User: The target is the ubiquinone/menaquinone biosynthesis C-methyltransferase UbiE from Bartonella quintana.

Target sequence: MTAETERIGVKGGMEYSFGFTKIDEAQKQSMVDGVFHSVAENYDKMNDILSLGLHRTWKNSMVAWLSPPALSNWKVLDVAGGTGDIAFRILNASRKKAHATVLDINSSMLSVGKKRAQKNGLAPLTDFVEANAEHLPFEDQSFDAYTIAFGIRNVPHINQALREAFRVLKPGGRFLCLEFSNVEMPLLNKIYDLWSFHVIPKLGQFIADNGDAYRYLVESIRKFPKQDDFSHMLNHAGFSRVSYRNLTGAIAALHSAWKI

Starting minibinder: MSEHITEEEAVAELREILKAAEMEEDKINELADLVRKHYALGGSSQFANRVLYSFSIIVKESKPGDLPTYEEALTIVRFRLFGL

This is the structural model for those sequences.
């Protein structure tokens, strides 16, 4: 089986990106590289703005609730894992005994994550996989934990991604999702208005320069299910003992579910 | 960082966790016997540790009306210790 055959098989399960890449290869490569670089640089800034700088504290809460054990080859799948931030936090919390697979559709972020893993001595404990959360390239019951942070709101078919999360988890495995809460969008806008007055030459200019990206991020939060609705979706995917914790006055929510 | 847990320690800890889940003694005994069978077949304590980790967290986080059942515990034990 060749790499092209494996990509073709994965491509056959993916719904988007590959269908739009039938342009001249050289032009496509240059455009894709430029777009991914620009998006990656602005993504952290958007997360900082939307989270009021708290997303790192929320990520700490996620890892603390997961409580990764110091057990060799305890396996986590970190979906939409980007440059590896959640995965590296989990590996360190496990005293570098766990293994983390970082999955993302963005190959540029995975490249950065690979370099970070090497720099931090974590490369032997990580795999980086380009794939779609709706069609995971893993066997049933392969992982002890599934984490996703600030990514599930961007999945076109959330229910399909939840079914895949359930499929790849072992019995007794855990799902954790950290995401912005739909319920607090008006509060978030009010807080941004206040911040706009005091921080604004840079913030206002950044939003003006990235207005379409900012609007898409806000709209994806608006469309994301409320906490009880997302809990219901997890139950329908087969998970049990679904619960959630609101963070910072419900600006974000952290959901936990078990495969039993 | 290999953590060794003996059969006796694994069974004792399992019993304590399942008692906290208010599981019936005969059902606790059945699950404990599966752990003993795992060790008798030469099984690794790392698999027993994974079972104990999952149960300790699930029981700790469960509400009184939503405690793990014997069927759920059996599913986890069979898969994690025997690949079933």
């Amino acid at each position: 089986m060749t790499a092209e055959t494996e990509r073709i098989g994965v491509k056959g399960g993916m719904e988007y990106s590959f269908g739009f890449t039938k342009i001249d290869e050289a032009q496509k490569q240059s455009m894709v590289d430029g777009v991914f670089h620009s998006v990656a640089e602005n993504y952290d800034k958007m997360n900082d703005i939307l989270s009021l700088g708290l997303h790192r504290t929320w990520k700490n809460s996620m890892v603390a609730w997961l409580s990764p054990p110091a057990l060799s080859n305890w396996k986590v799948l970190d979906v939409a894992g980007g440059t590896g931030d959640i995965a590296f936090r989990i590996l360190n919390a496990s005293r570098k005994k766990a293994h983390a697979t970082v999955l993302d559709i963005n190959s540029s972020m995975l490249s950065v994550g690979k370099k970070r893993a090497q720099k931090n001595g974590l490369a032997p404990l990580t795999d980086f996989v380009e794939a779609n959360a709706e069609h995971l390239p893993f066997e049933d019951q392969s992982f002890d934990a599934y984490t996703i942070a600030f990514g599930i709101r961007n999945v076109p078919h959330i229910n399909q991604a939840l079914r895949e999360a359930f499929r790849v988890l072992k019995p007794g495995g855990r799902f954790l999702c950290l995401e912005f809460s739909n319920v607090e969008m008006p509060l978030l806008n009010k807080i941004y208005d206040l911040w706009s007055f005091h921080v604004i030459p840079k913030l206002g200019q950044f939003i003006a320069d990235n207005g379409d990206a900012y609007r898409y991020l806000v709209e994806s939060i608006r469309k994301f299910p409320k906490q009880d609705d997302f809990s219901h979706m997890l139950n329908h995917a087969g998970f049990s003992r679904v619960s959630y914790r609101n963070l910072t006055g419900a600006i974000a929510a952290l959901h936990s579910a078990w495969k039993i | 960082m290999s953590e060794h847990i003996t059969e006796e320690e694994a069974v004792a800890e399992l019993r304590e966790i399942l008692k906290a889940a208010e599981m019936e003694e005969d059902k606790i005994n059945e699950l404990a016997d599966l752990v003993r069978k795992h060790y008798a077949l030469g099984g690794s304590s790392q698999f027993a540790n994974r079972v104990l980790y999952s149960f300790s967290i699930i029981v700790k986080e469960s509400k009184p009306g939503d405690l793990p059942t014997y069927e759920e515990a059996l599913t986890i034990v069979r898969f994690r210790l025997f690949g079933l």

Advisor: All structures and binding outcomes here are computed, not measured.

User: What does R50K/I76F do to the binder?

Advisor: Binder R50 hydrogen-bonds to the backbone of target S72 and touches N73, while I76 rests on target P171 and G172. The variant is about level by the score, so the start remains the baseline. K50 gains a salt bridge to target D144, among other contacts, while F76 touches only G172. The effects may cancel, or both may be small.

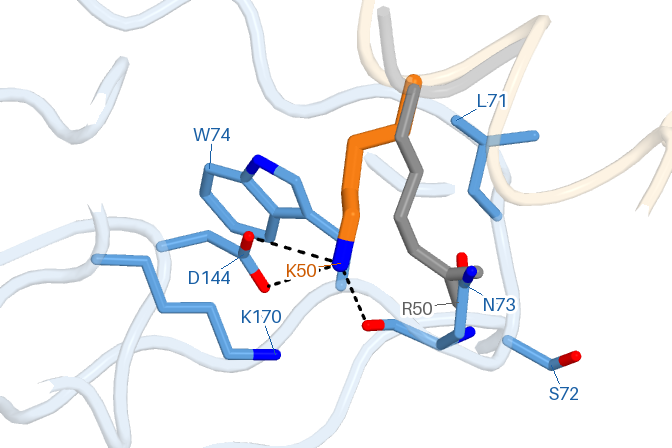
R50K is shown near target S72, N73 and D144, with the old side chain gray, the new one orange and target residues blue. Dashes in these pictures mark polar contacts in a single prediction; only those that persist from model to model count as bonds in the text.

User: And I58T?

Advisor: Binder I58, on helix 3, lies against target W258 and I260. The calculation strongly disfavors the swap. No reliable bound arrangement emerges, probably because the smaller, polar threonine covers this hydrophobic patch poorly.

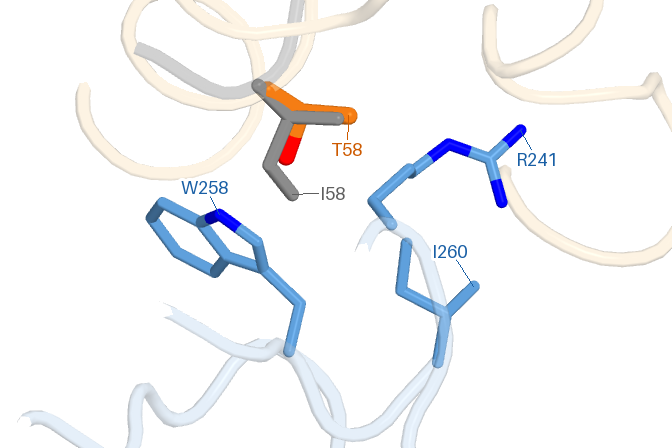
I58T is overlaid on the baseline pose beside target W258 and I260.

User: What about Y53R/I76N?

Advisor: Binder Y53 hydrogen-bonds to the target backbone at L66 and S67 and touches P69 and W74; I76 meets target P171 and G172. The pair is predicted to bind far worse, and its placement is uncertain. Both swaps put strongly polar groups against largely nonpolar surfaces, so either could be responsible.

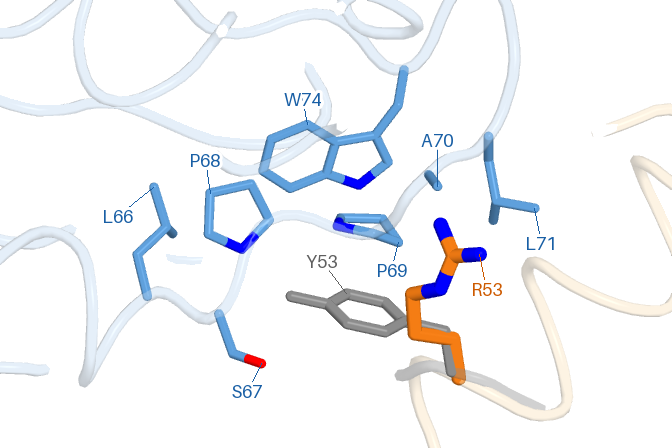
Y53R is overlaid on the baseline pose among target L66, S67, P69 and W74.

User: How does N49L fare?

Advisor: Binder N49 sits against target L71. This variant is far inferior by the score and yields no dependable complex. Leucine beside leucine looks chemically reasonable, so the contacts do not explain the result.

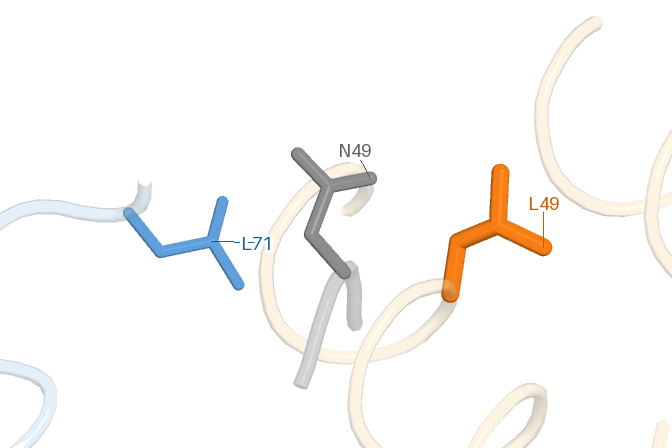
N49L is overlaid on the baseline pose next to target L71.

User: What happens with S54K?

Advisor: Binder S54 only grazes target G172 and W258. Lysine is heavily disfavored by the calculation, which cannot place the binder with confidence. There may be too little room here for a long, charged side chain.

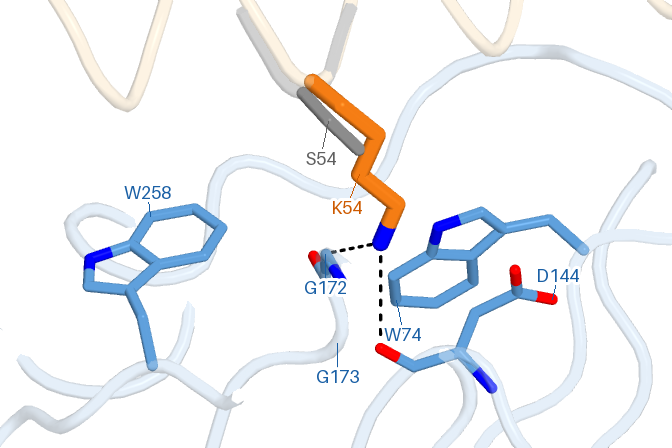
S54K is shown with target W74, G172 and W258.

User: And E61M?

Advisor: Binder E61 forms a hydrogen bond with target W65 and a salt bridge with R174. Predicted binding is much worse, with no trustworthy pose. Methionine has similar reach but lacks the carboxylate, suggesting that these polar links anchor helix 3.

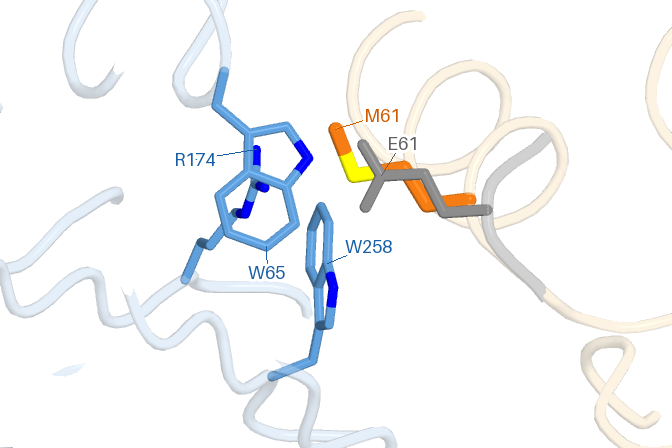
E61M appears beside target W65 and R174.

User: What does M1W/E72W do?

Advisor: Binder M1 brushes target A70, while E72, on helix 4, pairs with the charge of target R241 and touches I260. By the score this variant is far inferior, and its binding geometry is unresolved. Trading a salt bridge for a bulky ring is a plausible cause, though M1W may contribute.

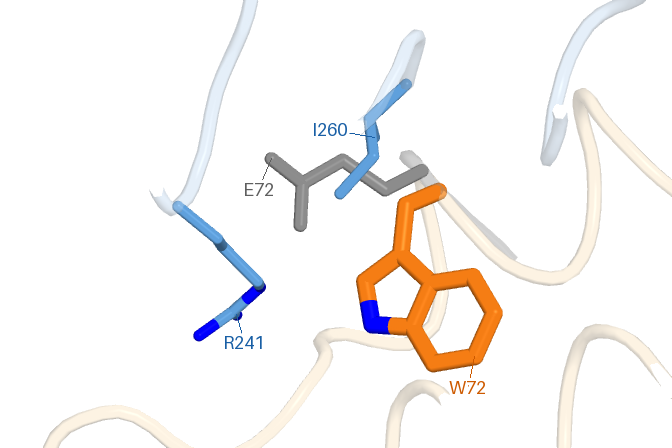
E72W is shown with target R241 and I260.

User: How about I76Y?

Advisor: Binder I76 covers target P171 and G172. Tyrosine is predicted to bind worse. It reaches the same residues, but binder D66 loses its packing against target R241. The larger ring may shift the binder a little.

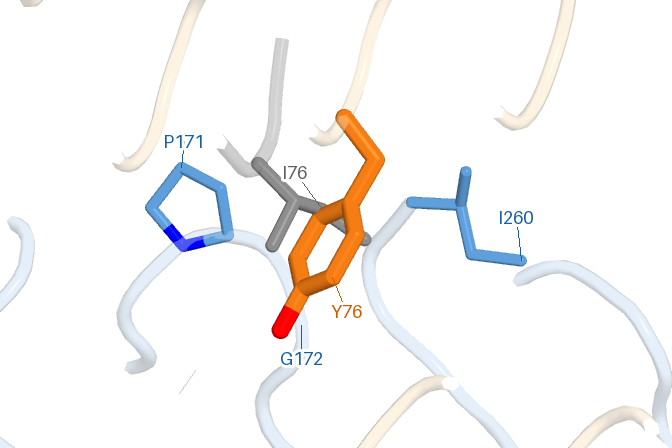
I76Y appears against target P171 and G172.

User: What about F47D/Y53H?

Advisor: Binder F47 has no consistent target contact, whereas Y53 engages target L66, S67, P69 and W74. The calculation favors this pair, which becomes the baseline. H53 keeps the S67 backbone bond and the P69 contact, and D47 has no steady partner. Binder Q46 and R50 now bond to the backbone of target N73, while some contacts elsewhere lapse. Helix 3 may settle differently, but neither swap can be credited alone.

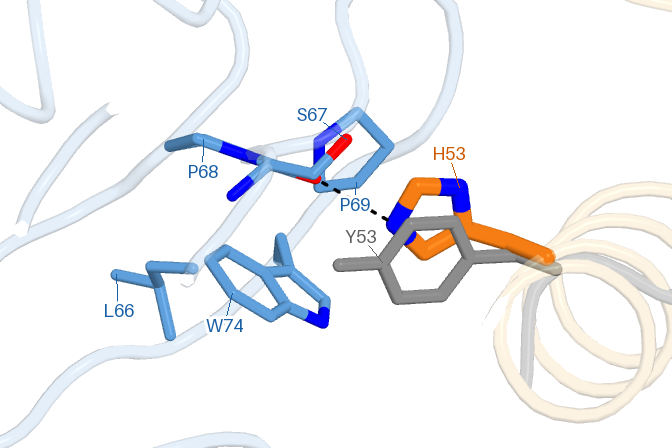
Y53H is shown among target L66, S67, P69 and W74.

User: How does S2I/S62E compare with that baseline?

Advisor: Both sit in binder loops: S2 skims target L71, and S62 hydrogen-bonds to target R241. The variant is strongly disfavored by the calculation. Yet E62 makes a salt bridge with R241, and I2 lightly touches target L71 and S72, so the contacts offer no clear explanation. One possibility is crowding of negative charge, since binder D66 and E72 already converge on R241.

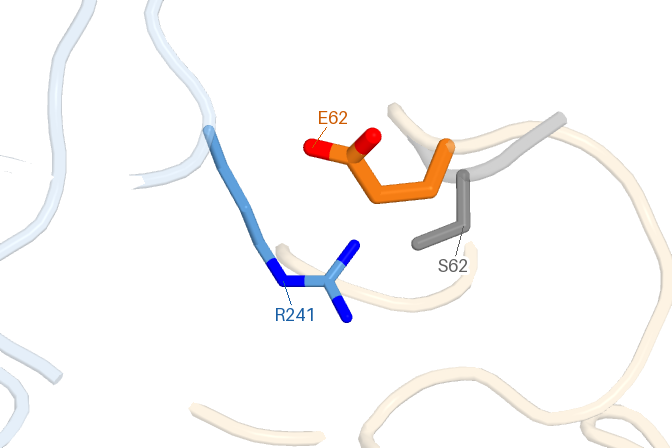
S62E appears next to target R241.

User: And R50K on its own?

Advisor: In this baseline, binder R50 bonds to the backbone of target N73. Lysine is superior by the score and is carried forward. K50 retains that bond, nestles against target L71, N73, W74 and D144, and forms a salt bridge with D144, despite the positive target K170 nearby. Binder D47 also gains a hydrogen bond to N73. The slimmer lysine tip may fit this site more easily; in the earlier pairing, I76F or the different background may have masked the benefit.

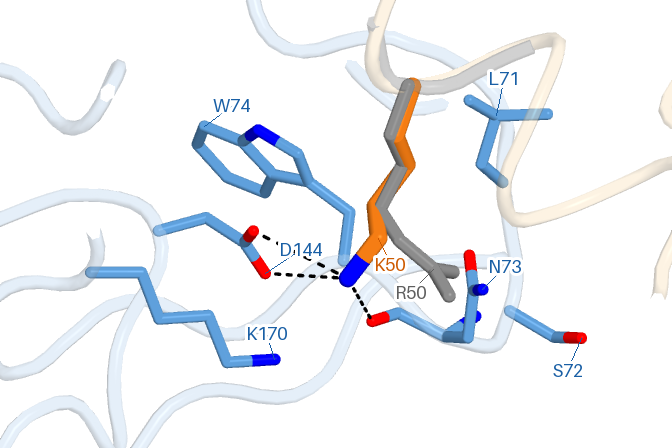
R50K is shown among target L71, N73, W74, D144 and K170.

User: What does N49Q change?

Advisor: Binder N49 contacts target L71 in the current baseline. Predicted binding is essentially unchanged, so asparagine stays. Q49 only brushes target L71 and S72. Binder K50 gains a hydrogen bond while Q46 and D47 give up bonds, perhaps an even trade.

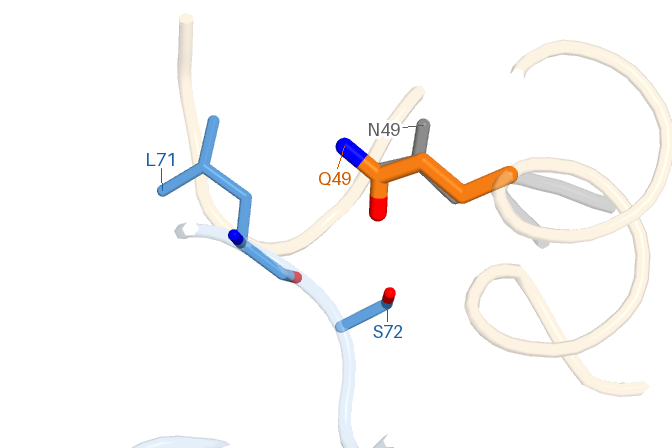
N49Q appears beside target L71 and S72.

User: What about R80K?

Advisor: Binder R80, on helix 4, forms a salt bridge with target D144, bonds to the P171 backbone and lies against the like-charged K170. The swap is inferior by the score and is dropped. K80 keeps the salt bridge and touches target G172, but loses the P171 bond, which may be the more valuable link.

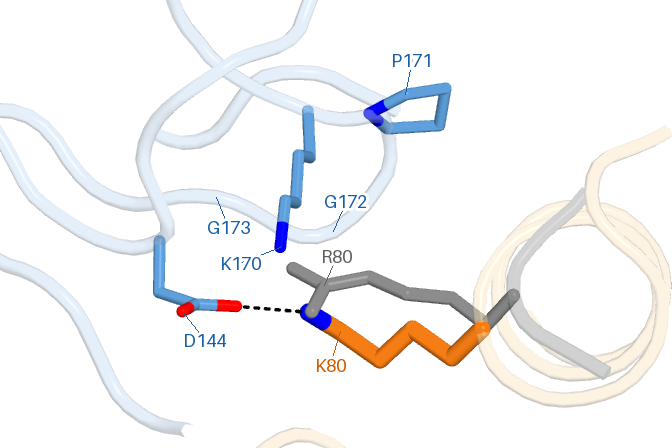
R80K is shown with target D144, K170, P171 and G172.

User: And R80N?

Advisor: This replaces the same arginine, with its contacts to target D144, K170 and P171. The variant is predicted to bind better and becomes the baseline. N80 gives up the salt bridge but preserves the P171 backbone bond. Taken with R80K, this suggests that the site prefers that bond without a positive charge near K170.

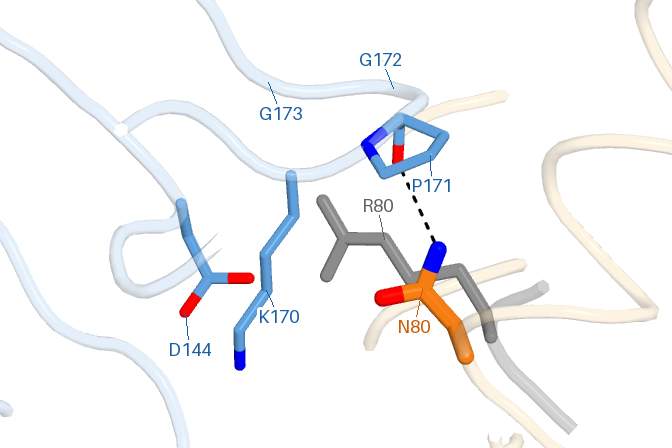
R80N is shown with target D144, K170 and P171.

User: Which design is best overall?

Advisor: The one carrying F47D/R50K/Y53H/R80N. It is predicted to bind far better than the start, with a confidently modelled interface.

Final sequence: MSEHITEEEAVAELREILKAAEMEEDKINELADLVRKHYALGGSSQDANKVLHSFSIIVKESKPGDLPTYEEALTIVRFNLFGL

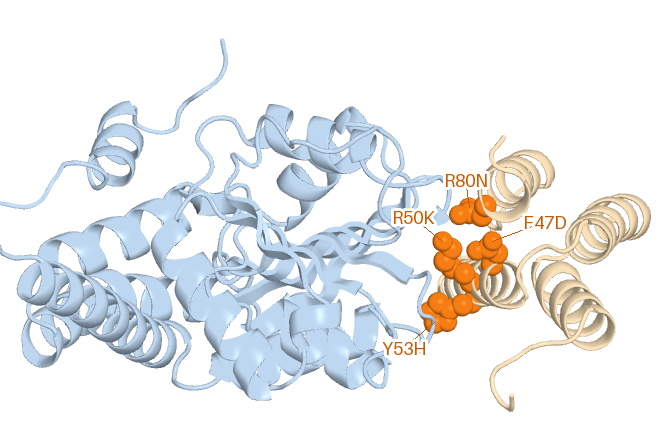
The final complex shows the target in pale blue, the binder in pale orange and the side chains that differ from the start as orange spheres.

User: What does this target want from a binder?

Advisor: The predictions favor an interface built mainly on binder helices 3 and 4. On helix 3, they favor lysine at 50 reaching target N73 and D144, hydrophobic I58 on target W258 and I260, and acidic E61 facing target W65 and R174. Histidine at 53, against target S67 and P69, is favored together with D47. Position 49 accepts either amide side chain, and 54 probably needs to stay small.

On helix 4, they favor isoleucine at 76 over target P171 and G172, and neutral asparagine at 80 bonding to the P171 backbone. Binder E72 and loop residue D66 supply acidic partners for target R241. Binder Q46, I57 and F79 also make contacts, though no swap tests them.

The calculation disfavors leucine at binder position 49, lysine at 54 or 80, threonine at 58, methionine at 61 and tyrosine at 76, as well as the pairs Y53R/I76N, M1W/E72W and S2I/S62E. On this surface, an extra salt bridge does not by itself ensure better predicted binding.